Researcher: Which surface does this nanobody cover on its target, a TonB family protein from Sedimenticola selenatireducens?

The target sequence is MRNLYVTQLLKHIEQFKNYPLPARKRNIEGQVKVSFSLSASGILSGLQVTGGHALLNKATQRALERALPLPPSQVPVEWPIQVSFYLKYSLSM

The starting design is QVQLQESGGGLVQPGGSLRLSCAASGSSISLYSMGWYRQPPGKQREWVATILRAGVENYADSVKGRFAISRDNAKNTVYLQMNDLKPEDTAVYYCNAERGGVDSWGQGTQVTVSS

Predicted structure:
């Protein structure tokens, strides 16, 4: 069964994603990998924000910062939980 | 508006250590995501490390395990502890403060790693 909490975290963080204007003006697209370990007390460790253009990586760090603190789990999980996902930046309508 | 002043650069042998400091004024660093960038001779400025307001740290692959970023909000200061220094770490190191997509930069401090 897919961990519903990881899906919740992705949806939560994605609400804070903003396409940086310099990247939009230059038609820079791509995806940024985000990974971290999350403790039961809500502490993030081992953060990696990689794989995209520098402007997109920085925008993704900003989105994560705006998303903190992360919401608690409504289901049992084995702590600590490893979280990994991509944030996608696309100029298509 | 935050103003930033780096210090602690210098000449060091390979394998050595330095601690850089970035003193901030005009605003509290607690409002900002803080970071370090560096510009090697003849190259573009590159990202080194970031510490978010909540204390979450992120590092470039080339410095992971050797460098540690920290902040002391009470002293309004950000640090970069650099261990196991290599000649390729030679650069001007810049402190950065970011809020709302707007960056503030220090003047830079020179780090030279040479035998």
């Amino acid at each position: 069964m897919r961990n519903l909490y990881v899906t919740q975290l992705l949806k939560h963080i994605e609400q804070f994603k903003n396409y940086p204007l310099p990247a939009r003006k230059r038609n820079i697209e791509g995806q940024v990998k985000v990974s971290f370990s999350l403790s039961a007390s809500g502490i993030l460790s081992g953060l990696q924000v990689t794989g995209g253009h520098a402007l997109l990586n920085k925008a993704t760090q900003r989105a994560l910062e705006r998303a903190l603190p992360l919401p608690p789990s409504q289901v049992p999980v084995e702590w600590p939980i490893q979280v990994s996902f991509y944030l996608k930046y696309s100029l298509s309508m | 508006q935050v103003q930033l002043q780096e210090s602690g650069g210098g000449l060091v042998q390979p394998g050595g250590s330095l601690r850089l400091s970035c003193a901030a004024s005009g605003s509290s660093i607690s409002l900002y995501s803080m970071g370090w960038y560096r510009q090697p001779p003849g190259k573009q400025r590159e990202w080194v490390a970031t510490i978010l307001r909540a204390g979450v740290e992120n590092y470039a692959d080339s410095v992971k395990g050797r460098f540690a970023i920290s902040r002391d909000n009470a002293k309004n200061t950000v640090y970069l502890q650099m261990n196991d220094l290599k000649p390729e770490d030679t650069a001007v190191y810049y402190c950065n403060a970011e809020r709302g997509g707007v960056d503030s930069w220090g003047q830079g401090t020179q780090v030279t790693v040479s035998s």

Modeller: It covers a helical face bearing the target's Lys58, Gln61, Arg62 and Glu65, plus Leu44 on a strand and Leu47 in a loop. Numbering is sequential along each chain, not by an antibody scheme. All structures and binding outcomes here are computed predictions, not measurements.

Researcher: What does glycine 101 to phenylalanine do in the binder's CDR3?

Modeller: Gly101 only grazes the target's Arg62. The edit brings a large predicted loss, and the mutant has no reliable pose. The loop may need glycine's flexibility, or lack room for a ring.

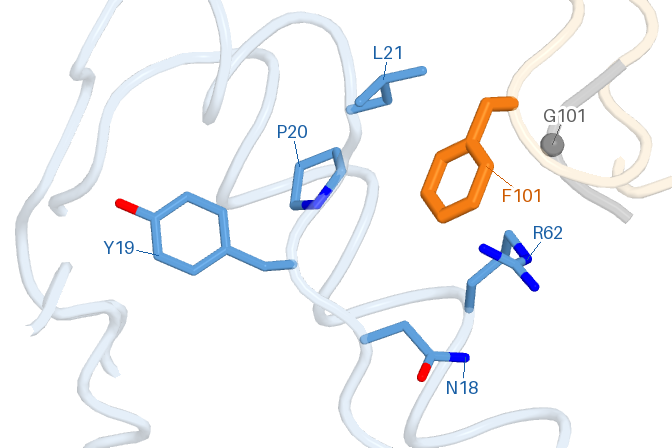
Glycine 101 to phenylalanine near target Arg62 and Asn18 to Leu21, with the old side chain gray, the new one orange and target residues blue. The close-ups each come from a single predicted structure, whose polar contacts are dashed; a bond that most other predictions lack is treated as absent in the text.

Researcher: And valine 56 to tryptophan, in CDR2?

Modeller: Val56 rests against the target's Leu44 and Leu47. The predicted loss is large, with no convincing placement of the binder. An indole is probably too bulky where a small branched side chain fits.

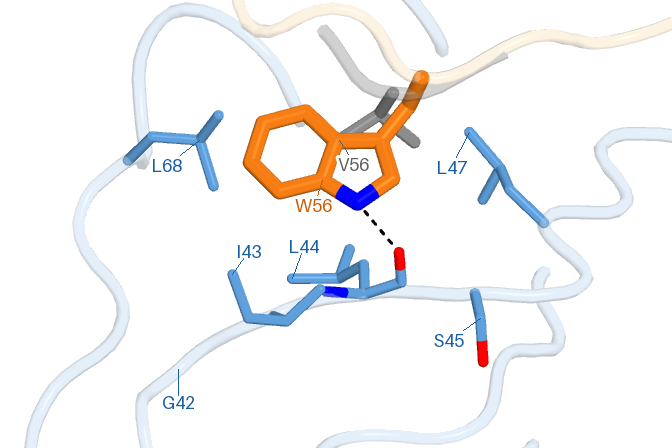
Valine 56 to tryptophan near target Leu44, Leu47 and Leu68.

Researcher: What about leucine 52 to phenylalanine, also in CDR2?

Modeller: Leu52 packs against the target's Glu65. This mutant shows a large predicted gain and becomes the best design so far. Phe52 reaches the target's Leu47, Gln61, Leu64, Glu65 and Leu68, although the binder's Arg53 stops packing on Glu65. The ring seems to fill a hollow lined by leucines and the carbon stems of polar side chains, burying more nonpolar surface.

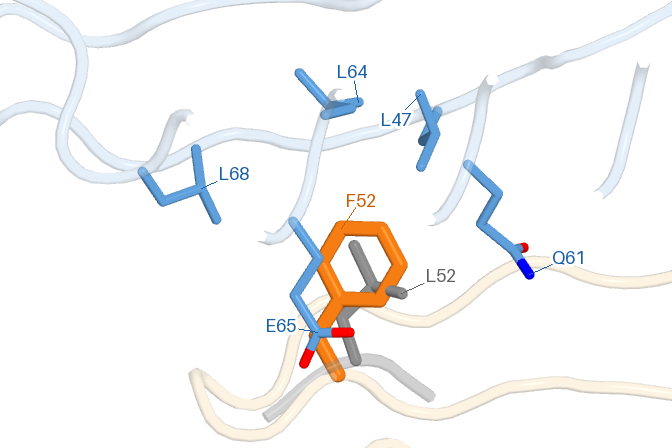
Leucine 52 to phenylalanine among target Leu47, Gln61, Leu64, Glu65 and Leu68.

Researcher: With Phe52 in place, how does glutamate 98 to aspartate fare?

Modeller: Glu98, in CDR3, forms a salt bridge with the target's Arg62 but lies near the like-charged Glu65. A predicted gain follows, so the edit is kept. Asp98 bridges to both Lys58 and Arg62, and the binder's Asn96 gains a hydrogen bond to Lys58. The shorter side chain likely holds its charge near the basic pair and away from Glu65.

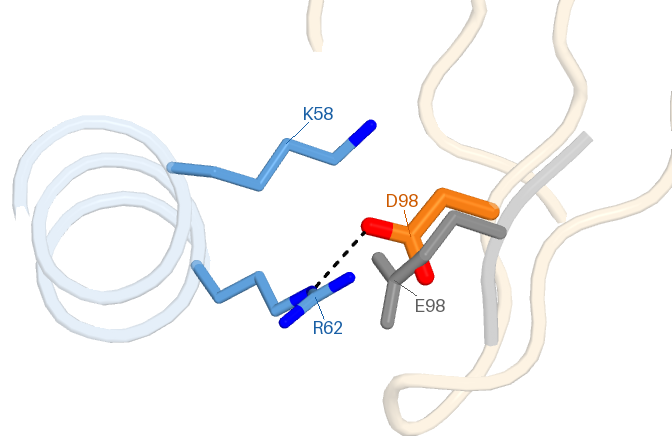
Glutamate 98 to aspartate beside target Lys58 and Arg62.

Researcher: What happens with asparagine 58 to leucine in the binder's CDR2?

Modeller: Asn58 touches the target's Leu47 and hydrogen-bonds to Gln61. The result is a predicted gain, and Leu58 joins Phe52 and Asp98 in the best design so far. It packs against the target's Leu47, Val49 and Gln61. Added hydrophobic contact apparently outweighs losing both the hydrogen bond and a salt bridge from the binder's Asp103 to the target's Lys58.

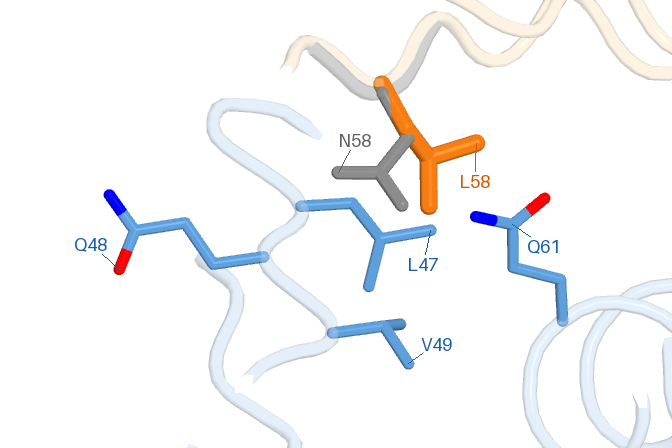
Asparagine 58 to leucine beside target Leu47, Gln48, Val49 and Gln61.

Researcher: How about aspartate 103 to asparagine, in CDR3?

Modeller: Asp103 now pairs with the target's Arg62. The edit causes a large predicted loss and leaves the pose uncertain. Asparagine is similar in shape but neutral, which suggests that the charge matters.

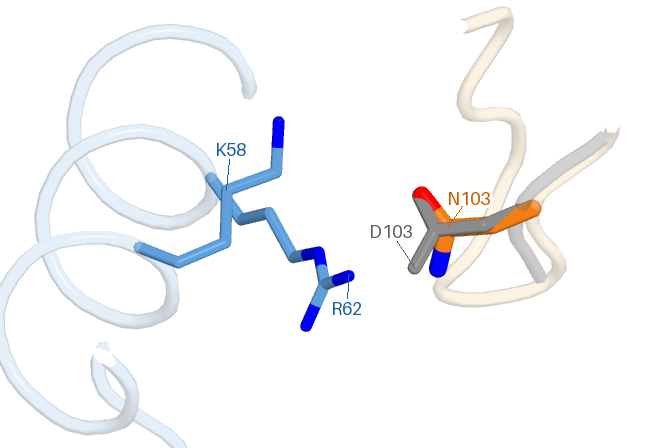
Aspartate 103 to asparagine, laid onto the earlier design's pose, near target Lys58 and Arg62.

Researcher: In CDR1, what comes of serine 33 to histidine?

Modeller: Ser33 hydrogen-bonds to the target's Glu65. A large loss is predicted, and no dependable complex emerges. Histidine can donate a hydrogen bond too, but its ring may not fit where the small hydroxyl does.

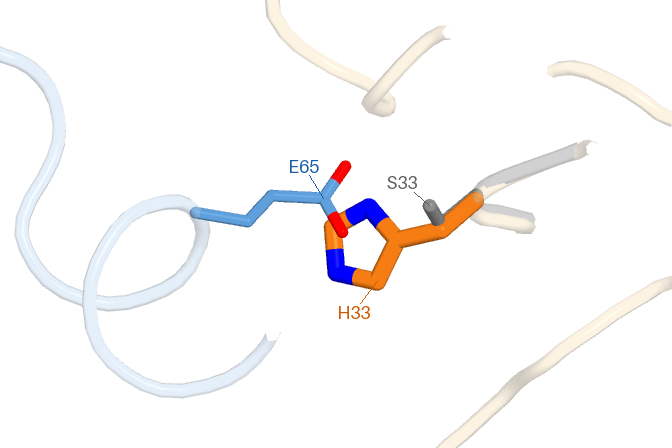
Serine 33 to histidine, laid onto the earlier design's pose, near target Glu65.

Researcher: And arginine 53 to tyrosine, in CDR2?

Modeller: In the best design so far, Arg53 holds the target's Glu65 through a salt bridge, a backbone hydrogen bond and packing. Here there is a predicted loss. Tyr53 retains the backbone bond and packing, so the missing salt bridge is the likely cost.

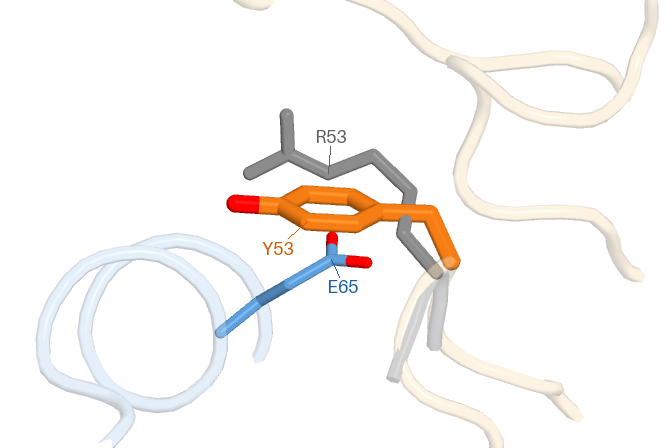
Arginine 53 to tyrosine beside target Glu65.

Researcher: What does serine 33 to aspartate give?

Modeller: It replaces the hydroxyl that bonds to the target's Glu65. The mutant suffers a large predicted loss and has no trustworthy pose. Aspartate would set one negative charge against another. Together with histidine, this suggests the position suits a small, neutral donor.

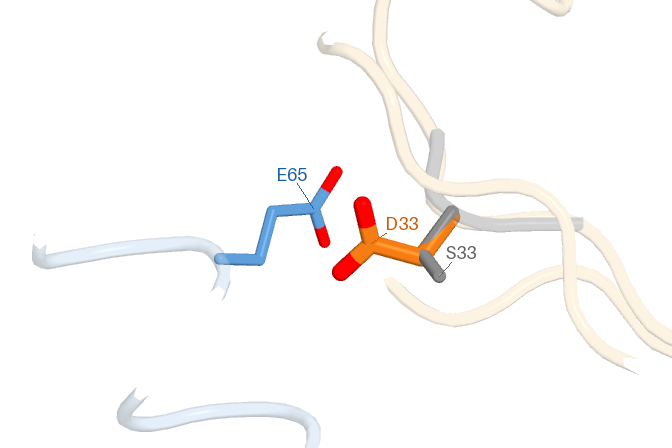
Serine 33 to aspartate, laid onto the earlier design's pose, near target Glu65.

Researcher: What about phenylalanine 52 to tyrosine?

Modeller: Phe52 sits among the target's Leu47, Gln61, Leu64, Glu65 and Leu68. The edit produces a large predicted loss, and the binder cannot be placed with confidence. The added hydroxyl may be crowded, or buried without a partner.

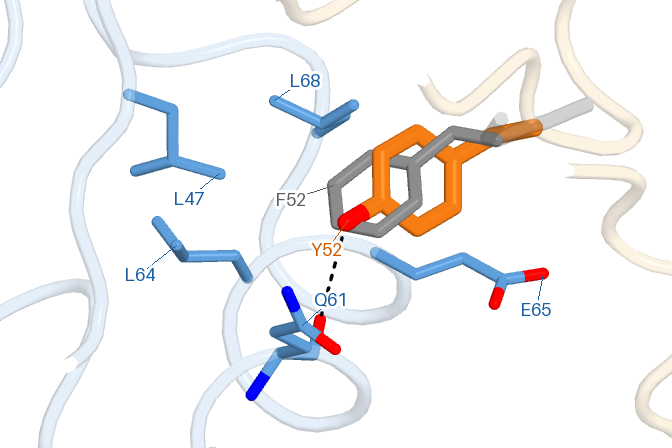
Phenylalanine 52 to tyrosine among target Leu47, Gln61, Leu64, Glu65 and Leu68.

Researcher: And phenylalanine 52 to asparagine?

Modeller: A small amide replaces the ring in that hollow. This is a predicted loss, though milder than with tyrosine. The pose shifts, and Asn52 hydrogen-bonds to the target backbone at Glu65 and Leu68. The binder's Tyr37 swaps its hydrogen bond from Lys58 to Arg62, while its Trp47 packs on the target's Leu47 and bonds to Glu65. Hydrogen bonds from the binder's Thr50 to Gln61 and from Arg53 to the Glu65 region's previous backbone pairing disappear. The new arrangement seems to compensate only partly for the ring.

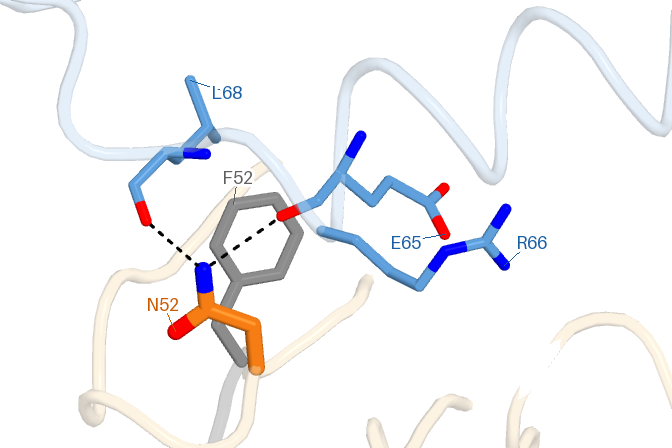
Phenylalanine 52 to asparagine, with the old binder laid onto the new pose, near target Glu65, Arg66 and Leu68.

Researcher: How does phenylalanine 52 to glycine fare?

Modeller: It removes the side chain lying against the target's leucines and helix. The predicted loss is large, with no well-defined pose. Presumably the hollow stays empty and CDR2 loosens.

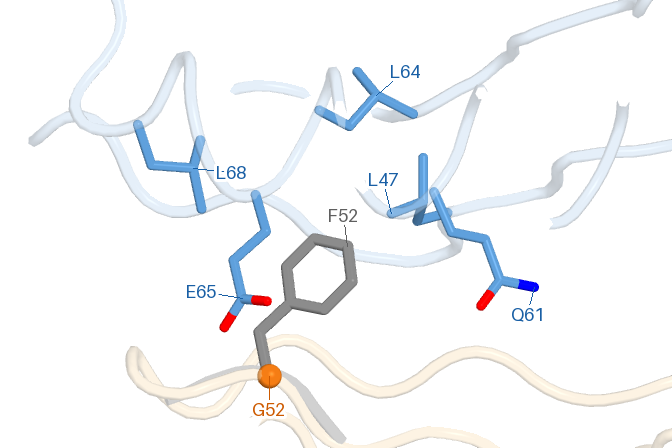
Phenylalanine 52 to glycine, laid onto the earlier design's pose, near target Leu47, Gln61, Leu64, Glu65 and Leu68.

Researcher: What of phenylalanine 52 to tryptophan?

Modeller: A bigger ring takes Phe52's place in the hollow, and a large predicted loss results. Trp52 touches the same target residues. The binder's Asp98 gains packing on Lys58, while its Val56 loses contact with the target's Leu47. These contacts hardly explain so large a drop, though crowding is possible.

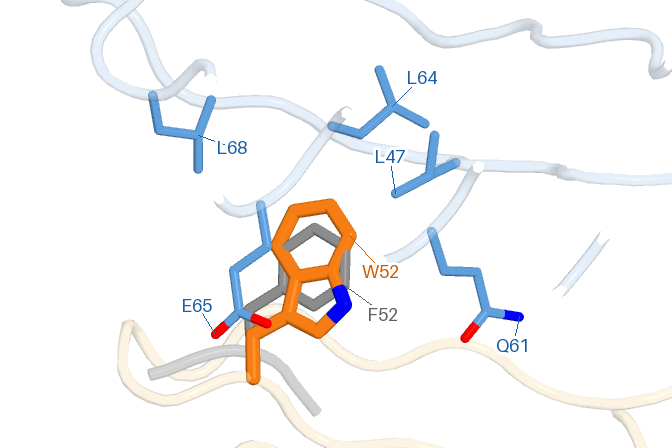
Phenylalanine 52 to tryptophan among target Leu47, Gln61, Leu64, Glu65 and Leu68.

Researcher: And phenylalanine 52 to lysine?

Modeller: The ring being replaced touches the target's Glu65 as well as the leucines. The mutant shows a large predicted loss and no credible pose. Burying a charge among leucines probably costs more than pairing with Glu65 could repay.

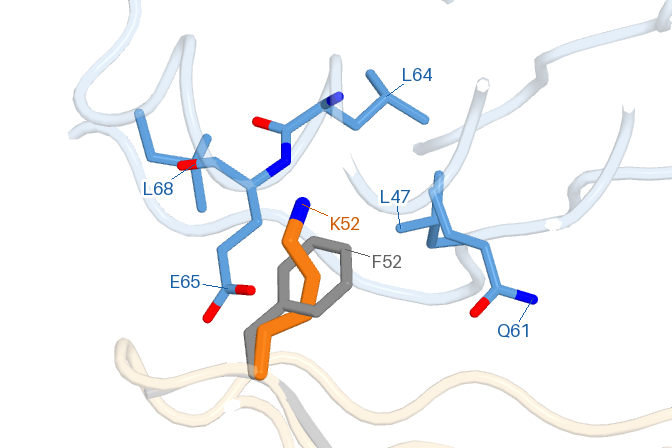
Phenylalanine 52 to lysine, laid onto the earlier design's pose, near target Leu47, Gln61, Leu64, Glu65 and Leu68.

Researcher: What does leucine 58 to phenylalanine do in the binder?

Modeller: Leu58 lies against the target's Leu47, Val49 and Gln61. The edit comes out as a predicted loss. Phe58 keeps those partners, and the binder's Asp103 regains its salt bridge to the target's Lys58, but the binder's Trp47 no longer packs on Gln61. The ring may disturb neighbouring packing that leucine allows.

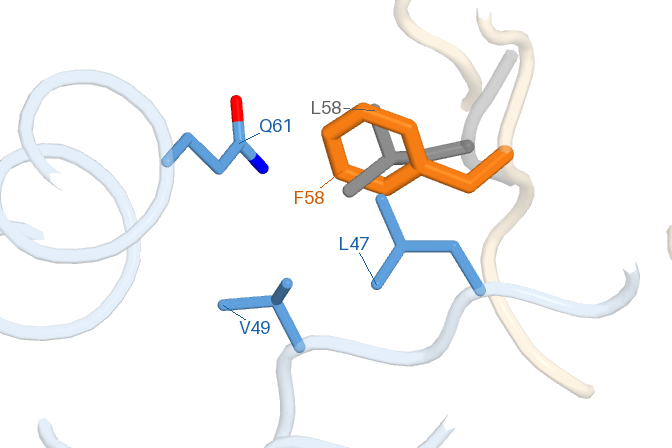
Leucine 58 to phenylalanine beside target Leu47, Val49 and Gln61.

Researcher: And phenylalanine 52 to histidine?

Modeller: This trades the nonpolar ring in the leucine-lined hollow for a smaller, polar one. A large loss is predicted, and the pose is unresolved. Aromatic character alone appears insufficient here.

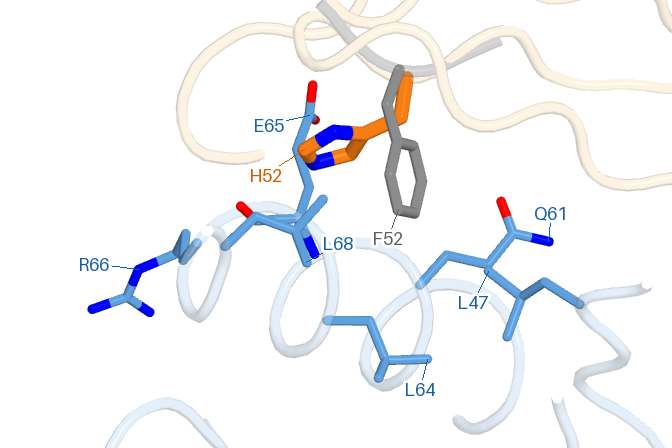
Phenylalanine 52 to histidine, laid onto the earlier design's pose, near target Leu47, Gln61, Leu64, Glu65, Arg66 and Leu68.

Researcher: Which design is best overall?

Modeller: The one combining leucine 52 to phenylalanine, glutamate 98 to aspartate and asparagine 58 to leucine. It shows a large predicted gain over the start, with a confidently modelled interface.

Its sequence is QVQLQESGGGLVQPGGSLRLSCAASGSSISLYSMGWYRQPPGKQREWVATIFRAGVELYADSVKGRFAISRDNAKNTVYLQMNDLKPEDTAVYYCNADRGGVDSWGQGTQVTVSS

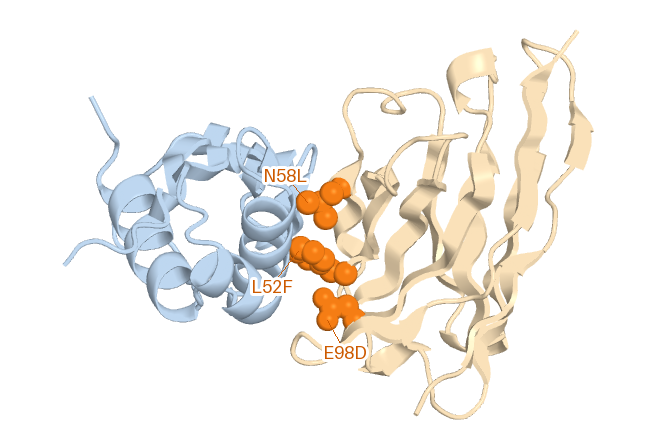
The whole final complex, with the target pale blue, the binder pale orange and side chains that differ from the start as orange spheres.

Researcher: So what does this target want from a binder?

Modeller: The predictions favor closely fitted nonpolar side chains in CDR2: Phe52 in the hollow by the target's Leu47, Leu64 and Leu68, Val56 against Leu44 and Leu47, and Leu58 reaching Val49. They also favor complementary charges, with the binder's Asp98 and Asp103 facing the target's Lys58 and Arg62, and its Arg53 and small, neutral Ser33 holding Glu65. The binder's Tyr37, Trp47 and Thr50 add contacts with Lys58 and Gln61, though no edit tests them. On the binder, the predictions argue against bulky rings at 33, 56, 58 and 101, an acid at 33, removing the charge at 53 or 103, and smaller, larger or more polar replacements for Phe52.